The target was a Nudix hydrolase domain-containing protein from Sulfurimonas.

Target sequence: MDKFVVGFAFTEDGNSVLLIKKNRPEWQAGCLNGVGGKIEGGETPDQAMIRECLEETGLYLDWSCRGLMKGKNNDGAIFQCHIFYAHDNGIENFQQMEDEILNIYPTNLLWMREKVDNLRFLIPYGCHNDSKPFMTLTY

Starting minibinder sequence: MKVEMGESELVAEKNEDGEYVLIMNYDDDEGSVGTIVIVPEEELTYDNVADQVYDSLMSDPKLTEEKAEDIYEDHLLILRVMIGFLNSQ

The two are predicted to dock like this:
């Protein structure tokens, strides 16, 4: 089973979001996505989200797990991706730690950007820091 | 495909005619309420589906108007997520 985390960090007003321009995997190349990656052995999803964010951005953020995506790949392998949100104006202090480029984007202008397709609903779901029900998505 | 949020669940599938069958369920301590919407792909929009869900709930003789409105409001967010999910395929 492949286990992942993905995180979307917004300014406190929800009007800007920290995204990474992916170089890999090939199907994401050139597309924007949240920060994240594989959960390593012995980690909880929360621990993985914190680690990935530190490695990719240099930031320590207070992540909330608000959803889960799950399904089967074409080869029948089960995947899970835990979906995290943070709202912190400190995202403006991110560092370029790796070769995949980070930027902060106006949330209302993302329709013009090439991005991973599910961001079209993942970002509006979490851009405001309010009490929404936990979201489970089954492909 | 399925989305679950709070008391609401939405399952979407295509039938043999290529139409989307959206099965929405609401479960709380008072019981279960189900709604089915069938639309062709070209009519699969948030507004069109939401209108049909509203009409179905408000026409249900087992629901008070107040209960139907409450269920409808709970369905709005899950519907917006499901439409986005289907369009991301």
């Amino acid at each position: 089973m492949d286990k992942f985390v993905v995180g979307f960090a917004f300014t406190e007003d929800g009007n800007s979001v920290l995204l990474i321009k992916k170089n890999r995997p090939e199907w994401q190349a050139g597309c924007l996505n949240g920060v994240g990656g594989k959960i390593e052995g012995g980690e909880t999803p929360d621990q993985a989200m914190i680690r990935e964010c530190l490695e990719e951005t240099g930031l320590y953020l207070d992540w909330s797990c608000r959803g889960l995506m799950k399904g089967k790949n074409n080869d029948g392998a089960i995947f899970q991706c835990h979906i995290f949100y943070a709202h912190d104006n400190g995202i403006e202090n991110f560092q370029q730690m790796e070769d995949e480029i980070l930027n902060i984007y106006p949330t209302n202008l993302l329709w013009m950007r090439e991005k991973v397709d599910n961001l079209r609903f993942l970002i509006p779901y979490g851009c405001h820091n309010d009490s929404k029900p936990f979201m489970t998505l089954t492909y | 495909m399925k989305v679950e949020m709070g008391e609401s669940e939405l399952v979407a599938e295509k039938n043999e005619d290529g139409e989307y069958v959206l099965i929405m369920n609401y479960d709380d301590d008072e019981g279960s309420v189900g709604t089915i919407v069938i639309v062709p792909e070209e009519e699969l929009t948030y507004d069109n589906v939401a209108d049909q869900v509203y009409d179905s709930l408000m026409s249900d003789p087992k629901l008070t108007e107040e209960k139907a409105e409450d269920i409808y409001e709970d369905h709005l967010l899950i519907l917006r997520v499901m439409i986005g999910f289907l369009n991301s395929q």

All structures here, and all verdicts on whether a mutation strengthened, weakened or maintained binding, came from computation rather than measurement.

The first variant paired M1Q with V81M. Met1, on the binder's first strand, only grazed the target's Thr138 and Tyr139, while Val81, on the binder's second helix, packed against the target's Phe121 and Met135. Predicted binding was far weaker than for the parent, here the starting design. The complex could not be modelled with confidence. A long methionine may have crowded a space suited to compact valine, although M1Q could also have contributed.

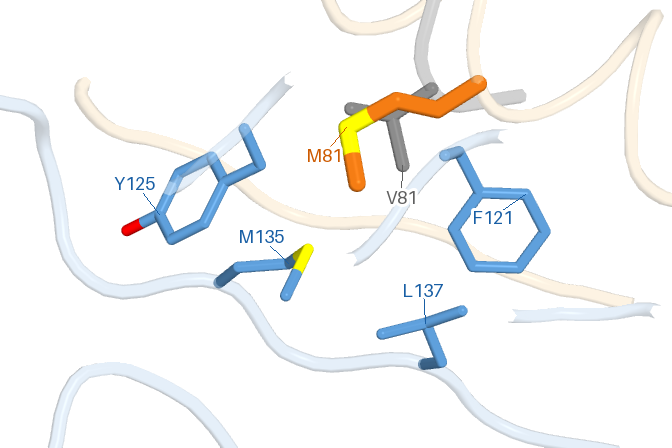
V81M beside the target's Phe121, Tyr125, Met135 and Leu137, with the old side chain gray, the new one orange and target residues blue. Each close-up shows one of several predicted models, with close polar atoms joined by dashes; the text goes by what most predictions agree on, which may be fewer bonds.

Y20H, on the binder's third strand, came next, with D74K on its second helix. Neither Tyr20 nor Asp74 had a steady contact with the target. This variant ranked about level with the parent, which was retained. The new residues also stayed clear of the target, which may be why even a charge reversal was tolerated.

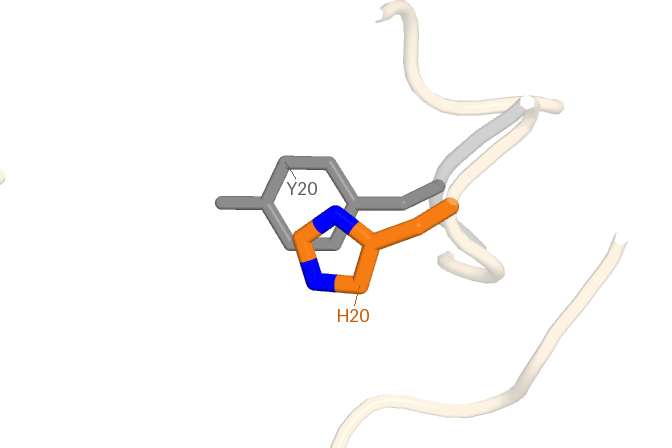
Y20H, with no target residue near enough to draw.

E4A and F85V shortened two binder side chains. Glu4, on the first strand, formed a backbone hydrogen bond with the target's Thr136, and Phe85, on the second helix, lay against the target's Phe121, Leu137, Thr138 and Tyr139. The predicted effect was strongly negative. No reliable binding arrangement emerged. Valine probably could not cover the surface that the aromatic ring had, while alanine, a poor strand former, may have added to the loss.

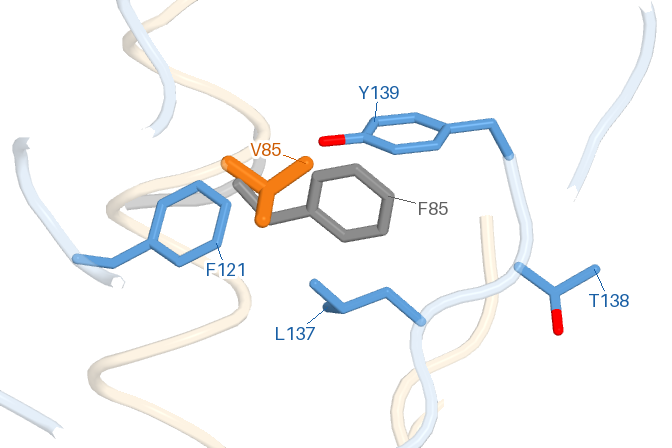
F85V with the target's Phe121, Leu137, Thr138 and Tyr139.

K2M and M5P both fell on the binder's first strand. Lys2 was hydrogen-bonded backbone to backbone with the target's Thr138, and Met5 rested on the target's Tyr125, Pro133 and Met135. The variant ranked far worse. Its position on the target was uncertain. Proline lacks a backbone NH and fits strands poorly, and the likely loss of methionine's hydrophobic packing offered another explanation, though K2M was not tested separately.

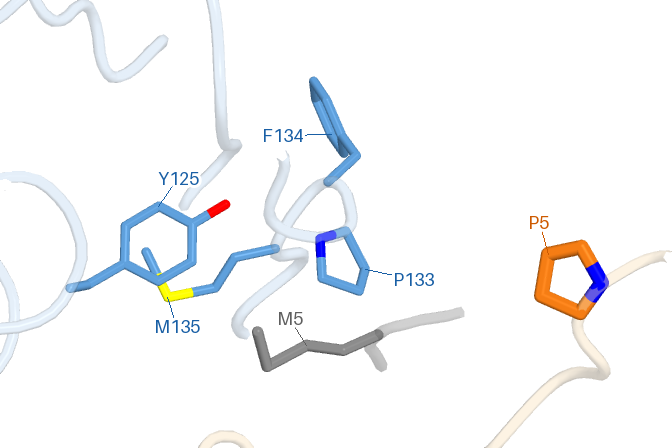
M5P overlaid on the parent's pose, near the target's Tyr125, Pro133, Phe134 and Met135.

On the same strand, K2I and V3M replaced Lys2, the backbone partner of the target's Thr138, and Val3, which packed against the target's Leu137. The pair was computed to be highly unfavorable. There was no trustworthy model of the complex. Isoleucine can make the same backbone bonds as lysine, so side chains were the likelier cause, perhaps the loss of valine's compact fit or of lysine's charge.

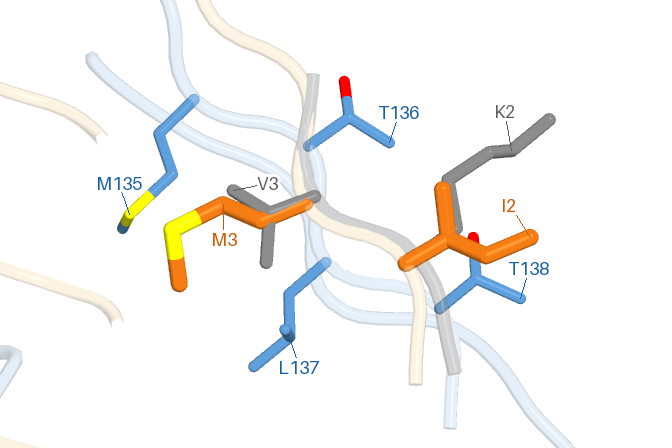
K2I and V3M opposite the target's Met135, Thr136, Leu137 and Thr138.

I36V and V37I exchanged neighboring residues on the binder's fourth strand, where neither had lasting contact with the target. Predicted binding was essentially unchanged, and the parent stayed. Both positions remained outside the interface, and swapping such similar branched side chains presumably disturbed the fold very little.

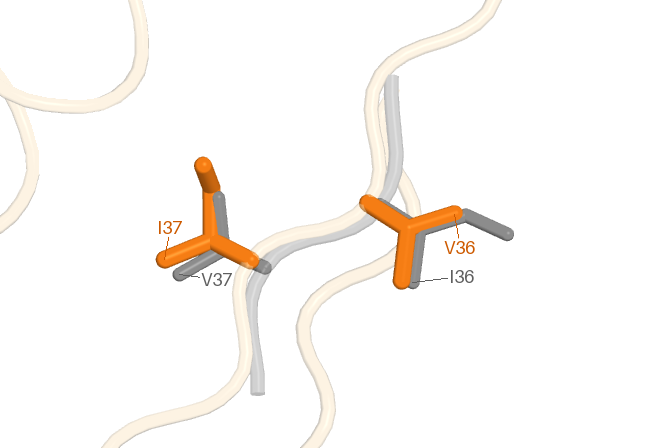
I36V and V37I, with no target residue in range.

At the binder's C-terminus, S88F was combined with Q89R. Ser88, at the end of the second helix, packed against the target's Asp117, and Gln89 just brushed the target's Tyr139. This variant was predicted to bind more weakly. It could not be placed confidently on the target. A phenyl ring may have been too bulky for the serine's site, but the arginine's role was unresolved.

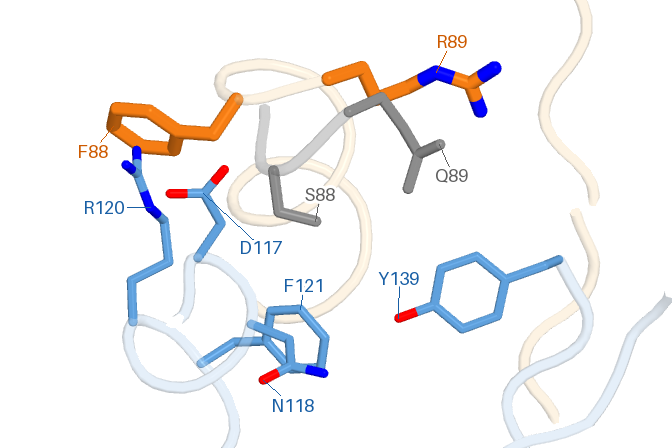
S88F and Q89R overlaid on the parent's pose, near the target's Asp117, Asn118, Arg120, Phe121 and Tyr139.

Y20H then returned alongside D27T. Tyr20 and Asp27 both belonged to the binder's third strand and made no steady target contact. The variant ranked better and became the parent, carrying both mutations forward. Neither new residue engaged the target, so contacts did not explain the gain. Threonine suits strands better than aspartate and may have steadied the sheet, but D27T was never tried alone.

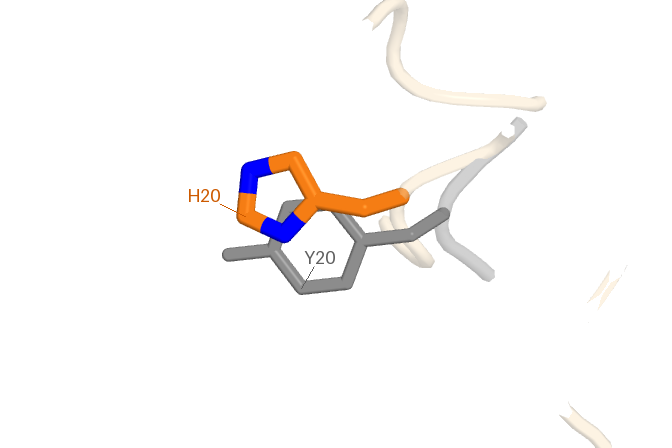
Y20H, with no target residue close enough to show.

Onto that parent went I23T, in the third strand, and D74K, in the second helix. Ile23 and Asp74 both sat away from the interface. The predicted effect was positive, and both mutations joined the parent. The new residues remained off the target, but the binder's Ser88 now also packed against the target's Phe121. The helix may have settled a little differently, though neither mutation could be credited individually.

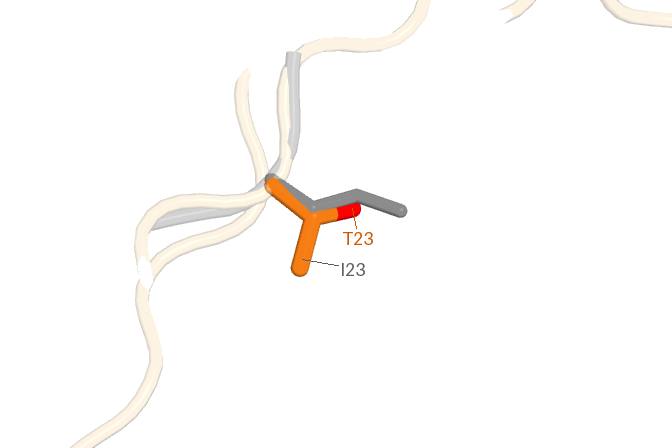
I23T, with no target residue nearby to draw.

Another variant brought M24Y to the binder's third strand and I83M to its second helix. Neither Met24 nor Ile83 touched the target consistently. It ranked worse than the parent. The replacements made no steady contacts either, leaving the decline unexplained at the interface; altered packing within the binder was one possibility.

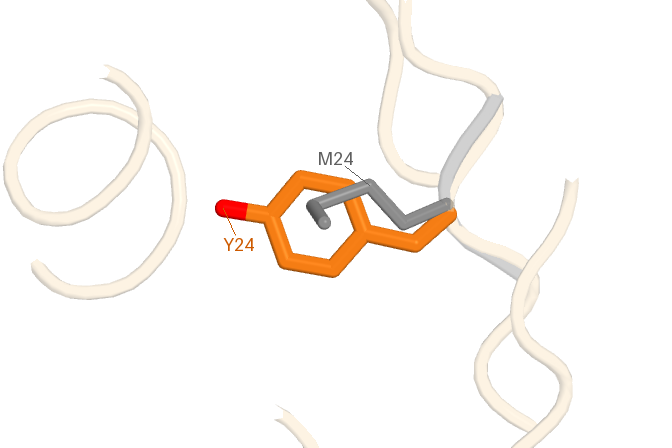
M24Y, with no target residue within drawing distance.

H75F and N87A replaced two polar residues of the binder's second helix, both without stable target contacts. Predicted binding was weaker. Phe75 stayed off the target, and Ala87 only skimmed the target's Arg120. Those contacts gave no clear reason, but making these positions less polar brought no apparent benefit.

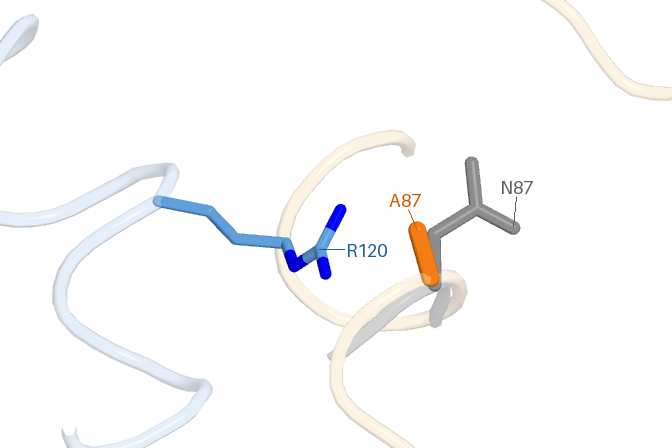
N87A near the target's Arg120.

G34E, on the binder's fourth strand, was tried with Y46F, on its first helix. Gly34 and Tyr46 had no regular contact with the target. The computed effect was strongly negative. Although neither replacement reached the target, the binder's Phe85 lost its packing on the target's Leu137 and Thr138, and the binder's Ser88 left the target's Phe121. The binder's Met1 picked up the target's Leu137. Adding a charged side chain or removing a hydroxyl may have shifted the fold that positioned the second helix.

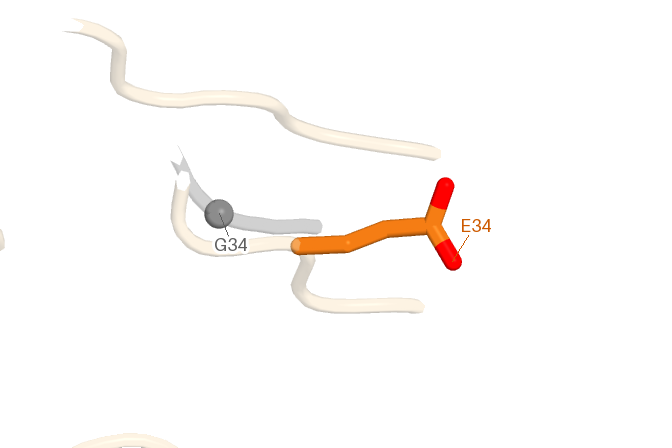
G34E, with the parent binder overlaid on the variant's pose and no target residue in range.

M5R and Q89Y followed. The binder's Met5 packed against the target's Tyr125, Pro133 and Met135, whereas its terminal Gln89 had no steady contact in this parent. The variant was predicted to bind far more weakly. No dependable pose was found. Arginine would have brought a charge into a largely hydrophobic patch, making it the likelier culprit.

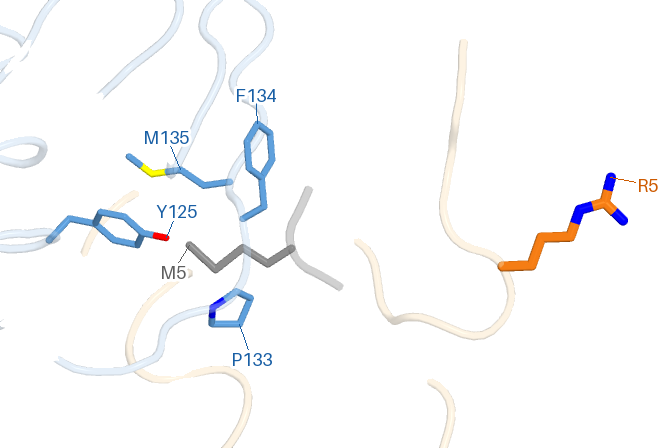
M5R overlaid on the parent's pose, near the target's Tyr125, Pro133, Phe134 and Met135.

E4T and S88L altered the binder's Glu4, backbone-bonded to the target's Thr136, and its Ser88, which lay against the target's Asp117 and Phe121. Together they were computed to be very unfavorable. Thr4 kept the backbone bond. Leu88 instead packed on the target's Arg120 and Pro124 and hydrogen-bonded to that arginine through the backbone, while the binder's Phe85 lost the target's Thr138. The larger side chain may have displaced the helix end, so that new contacts came at the expense of old ones.

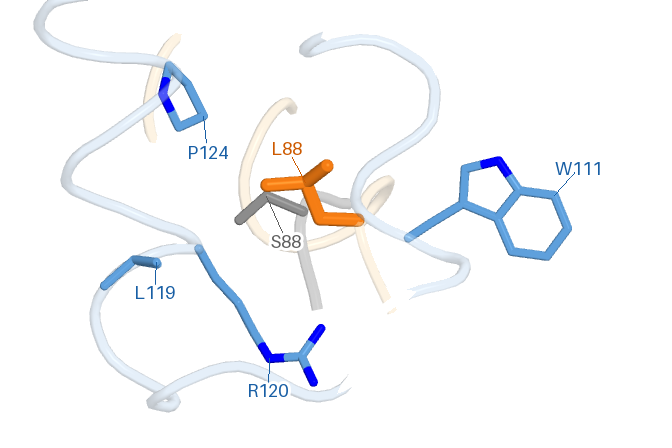
S88L near the target's Trp111, Leu119, Arg120 and Pro124, with the parent binder overlaid on the variant's pose.

E4L and M5Q changed adjacent binder residues: Glu4, paired with the target's Thr136, and Met5, nestled against the target's Tyr125, Pro133 and Met135. The variant ranked far below the parent. Its binding mode was not confidently defined. Glutamine is close to methionine in size but polar, which suggested that this site needed hydrophobic character, although E4L may have shared responsibility.

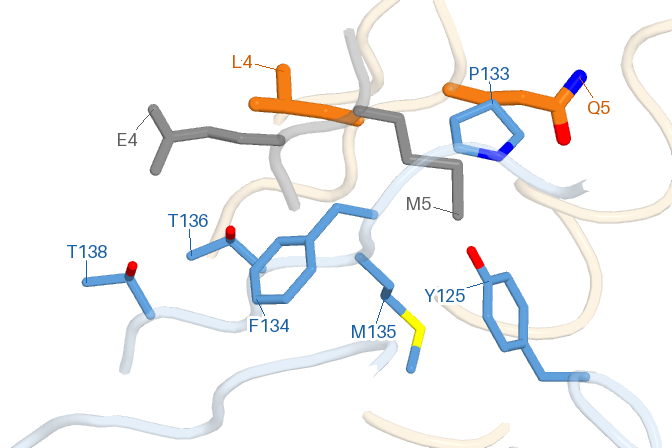
E4L and M5Q facing the target's Tyr125, Pro133, Phe134, Met135, Thr136 and Thr138.

M5R appeared again, now with G6H. Besides the binder's Met5 on its hydrophobic patch, this replaced Gly6, a loop residue in faint contact with the target's Pro133 and Phe134. Predicted binding was much weaker. Once more, no convincing complex resulted. Both arginine variants had fared alike with different companions, supporting the inference that charge was poorly accommodated at position 5.

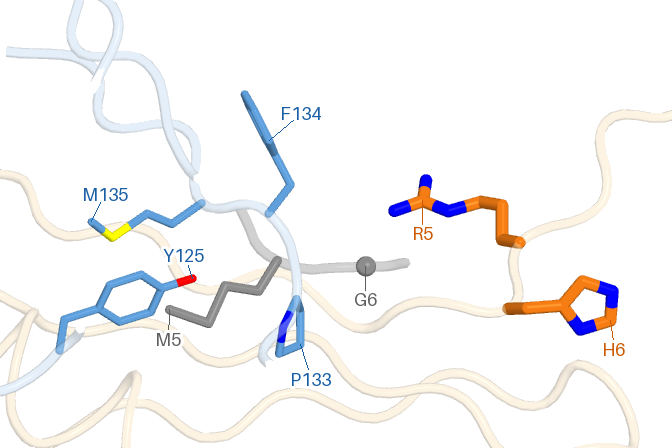
M5R and G6H overlaid on the parent's pose, near the target's Tyr125, Pro133, Phe134 and Met135.

G6W and G84I put large side chains in place of two binder glycines. Gly6 grazed the target's Pro133 and Phe134, and Gly84, on the second helix, grazed the target's Phe121. The predicted effect was negative. Trp6 packed on the target's Pro133, Ile84 on the target's Arg120 and Phe121, and the binder's Glu4 on the target's Thr136, but the binder's Ser88 lost the target's Phe121. The glycines may have permitted a close approach or backbone shape worth more than the added packing.

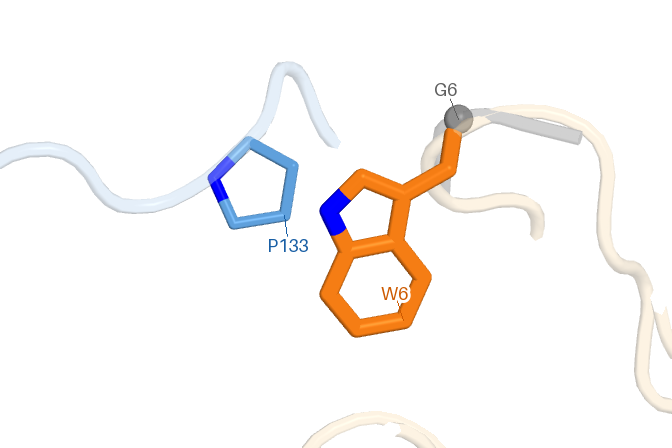
G6W beside the target's Pro133.

K2R and S88D were made at the binder's Lys2, backbone-bonded to the target's Thr138, and its Ser88, set against the target's Asp117 and Phe121. This combination ranked far worse. Arg2 preserved the backbone bond, and Asp88 packed on the target's Asp117 and Arg120, forming a salt bridge with the latter. However, the binder's Phe85 lost the target's Leu137 and Thr138. The salt bridge seemingly could not repay that loss, and repulsion between the aspartates may have added a cost.

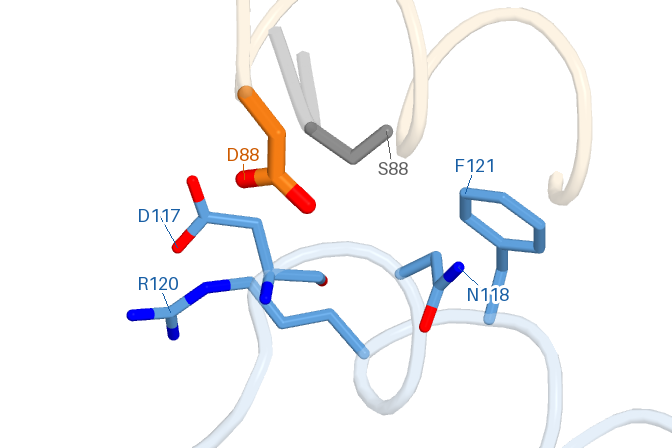
S88D among the target's Asp117, Asn118, Arg120 and Phe121.

G6A was paired with F85I. The binder's Gly6 lightly touched the target's Pro133 and Phe134, and its Phe85 spanned the target's Phe121, Leu137, Thr138 and Tyr139. The variant was predicted to bind much more weakly. Ala6 packed on the target's Pro133, but Ile85 reached only the target's Phe121 and Leu137. The binder's Met1 gained the target's Leu137 and Thr138, while its Ser88 lost the target's Phe121. As with valine, a smaller branched residue probably could not replace the ring, though G6A may also have mattered.

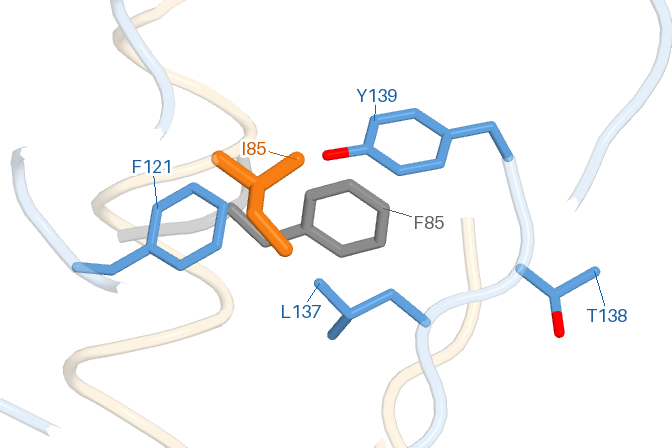
F85I with the target's Phe121, Leu137, Thr138 and Tyr139.

The best design overall carried Y20H, I23T, D27T and D74K. It ranked far better than the start, with a confidently predicted interface, although none of these residues steadily touched the target.

Final sequence: MKVEMGESELVAEKNEDGEHVLTMNYTDDEGSVGTIVIVPEEELTYDNVADQVYDSLMSDPKLTEEKAEDIYEKHLLILRVMIGFLNSQ

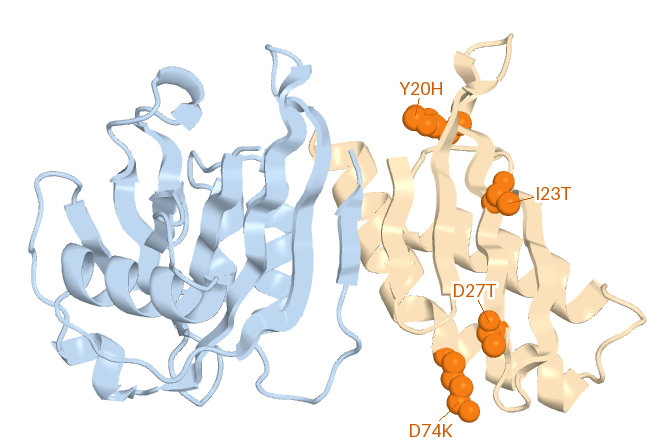
The final complex, with the target pale blue, the binder pale orange and the side chains changed from the start as orange spheres.

The predictions favored a binder that paired a strand with the target's C-terminal strand and laid a helix across the adjoining hydrophobic surface. Binder positions 2 and 4 supplied backbone hydrogen bonds to the target's Thr138 and Thr136, and no variant replacing lysine or glutamate there ranked as well as its parent. Compact Val3 suited the target's Leu137, and flexible, nonpolar Met5 suited the target's Tyr125, Pro133 and Met135. The binder's Met1 rested on the target's Tyr139.

Along the binder's helix, the preferred arrangement had Leu77 against the target's Tyr125 and Lys132, compact Val81 against the target's Phe121 and Met135, aromatic Phe85 reaching from the target's Phe121 to its Tyr139, and small Ser88 beside the target's Asp117 and Phe121.

Because mutations came in pairs, individual preferences remained inferences. With that caution, the predictions favored avoiding proline, polar or charged residues at binder position 5, smaller side chains at 85, and added bulk at 3, 6, 81, 84 or 88. New contacts with the target's Arg120 never accompanied an improvement. The computed gains came from keeping the interface residues and adjusting the scaffold behind them.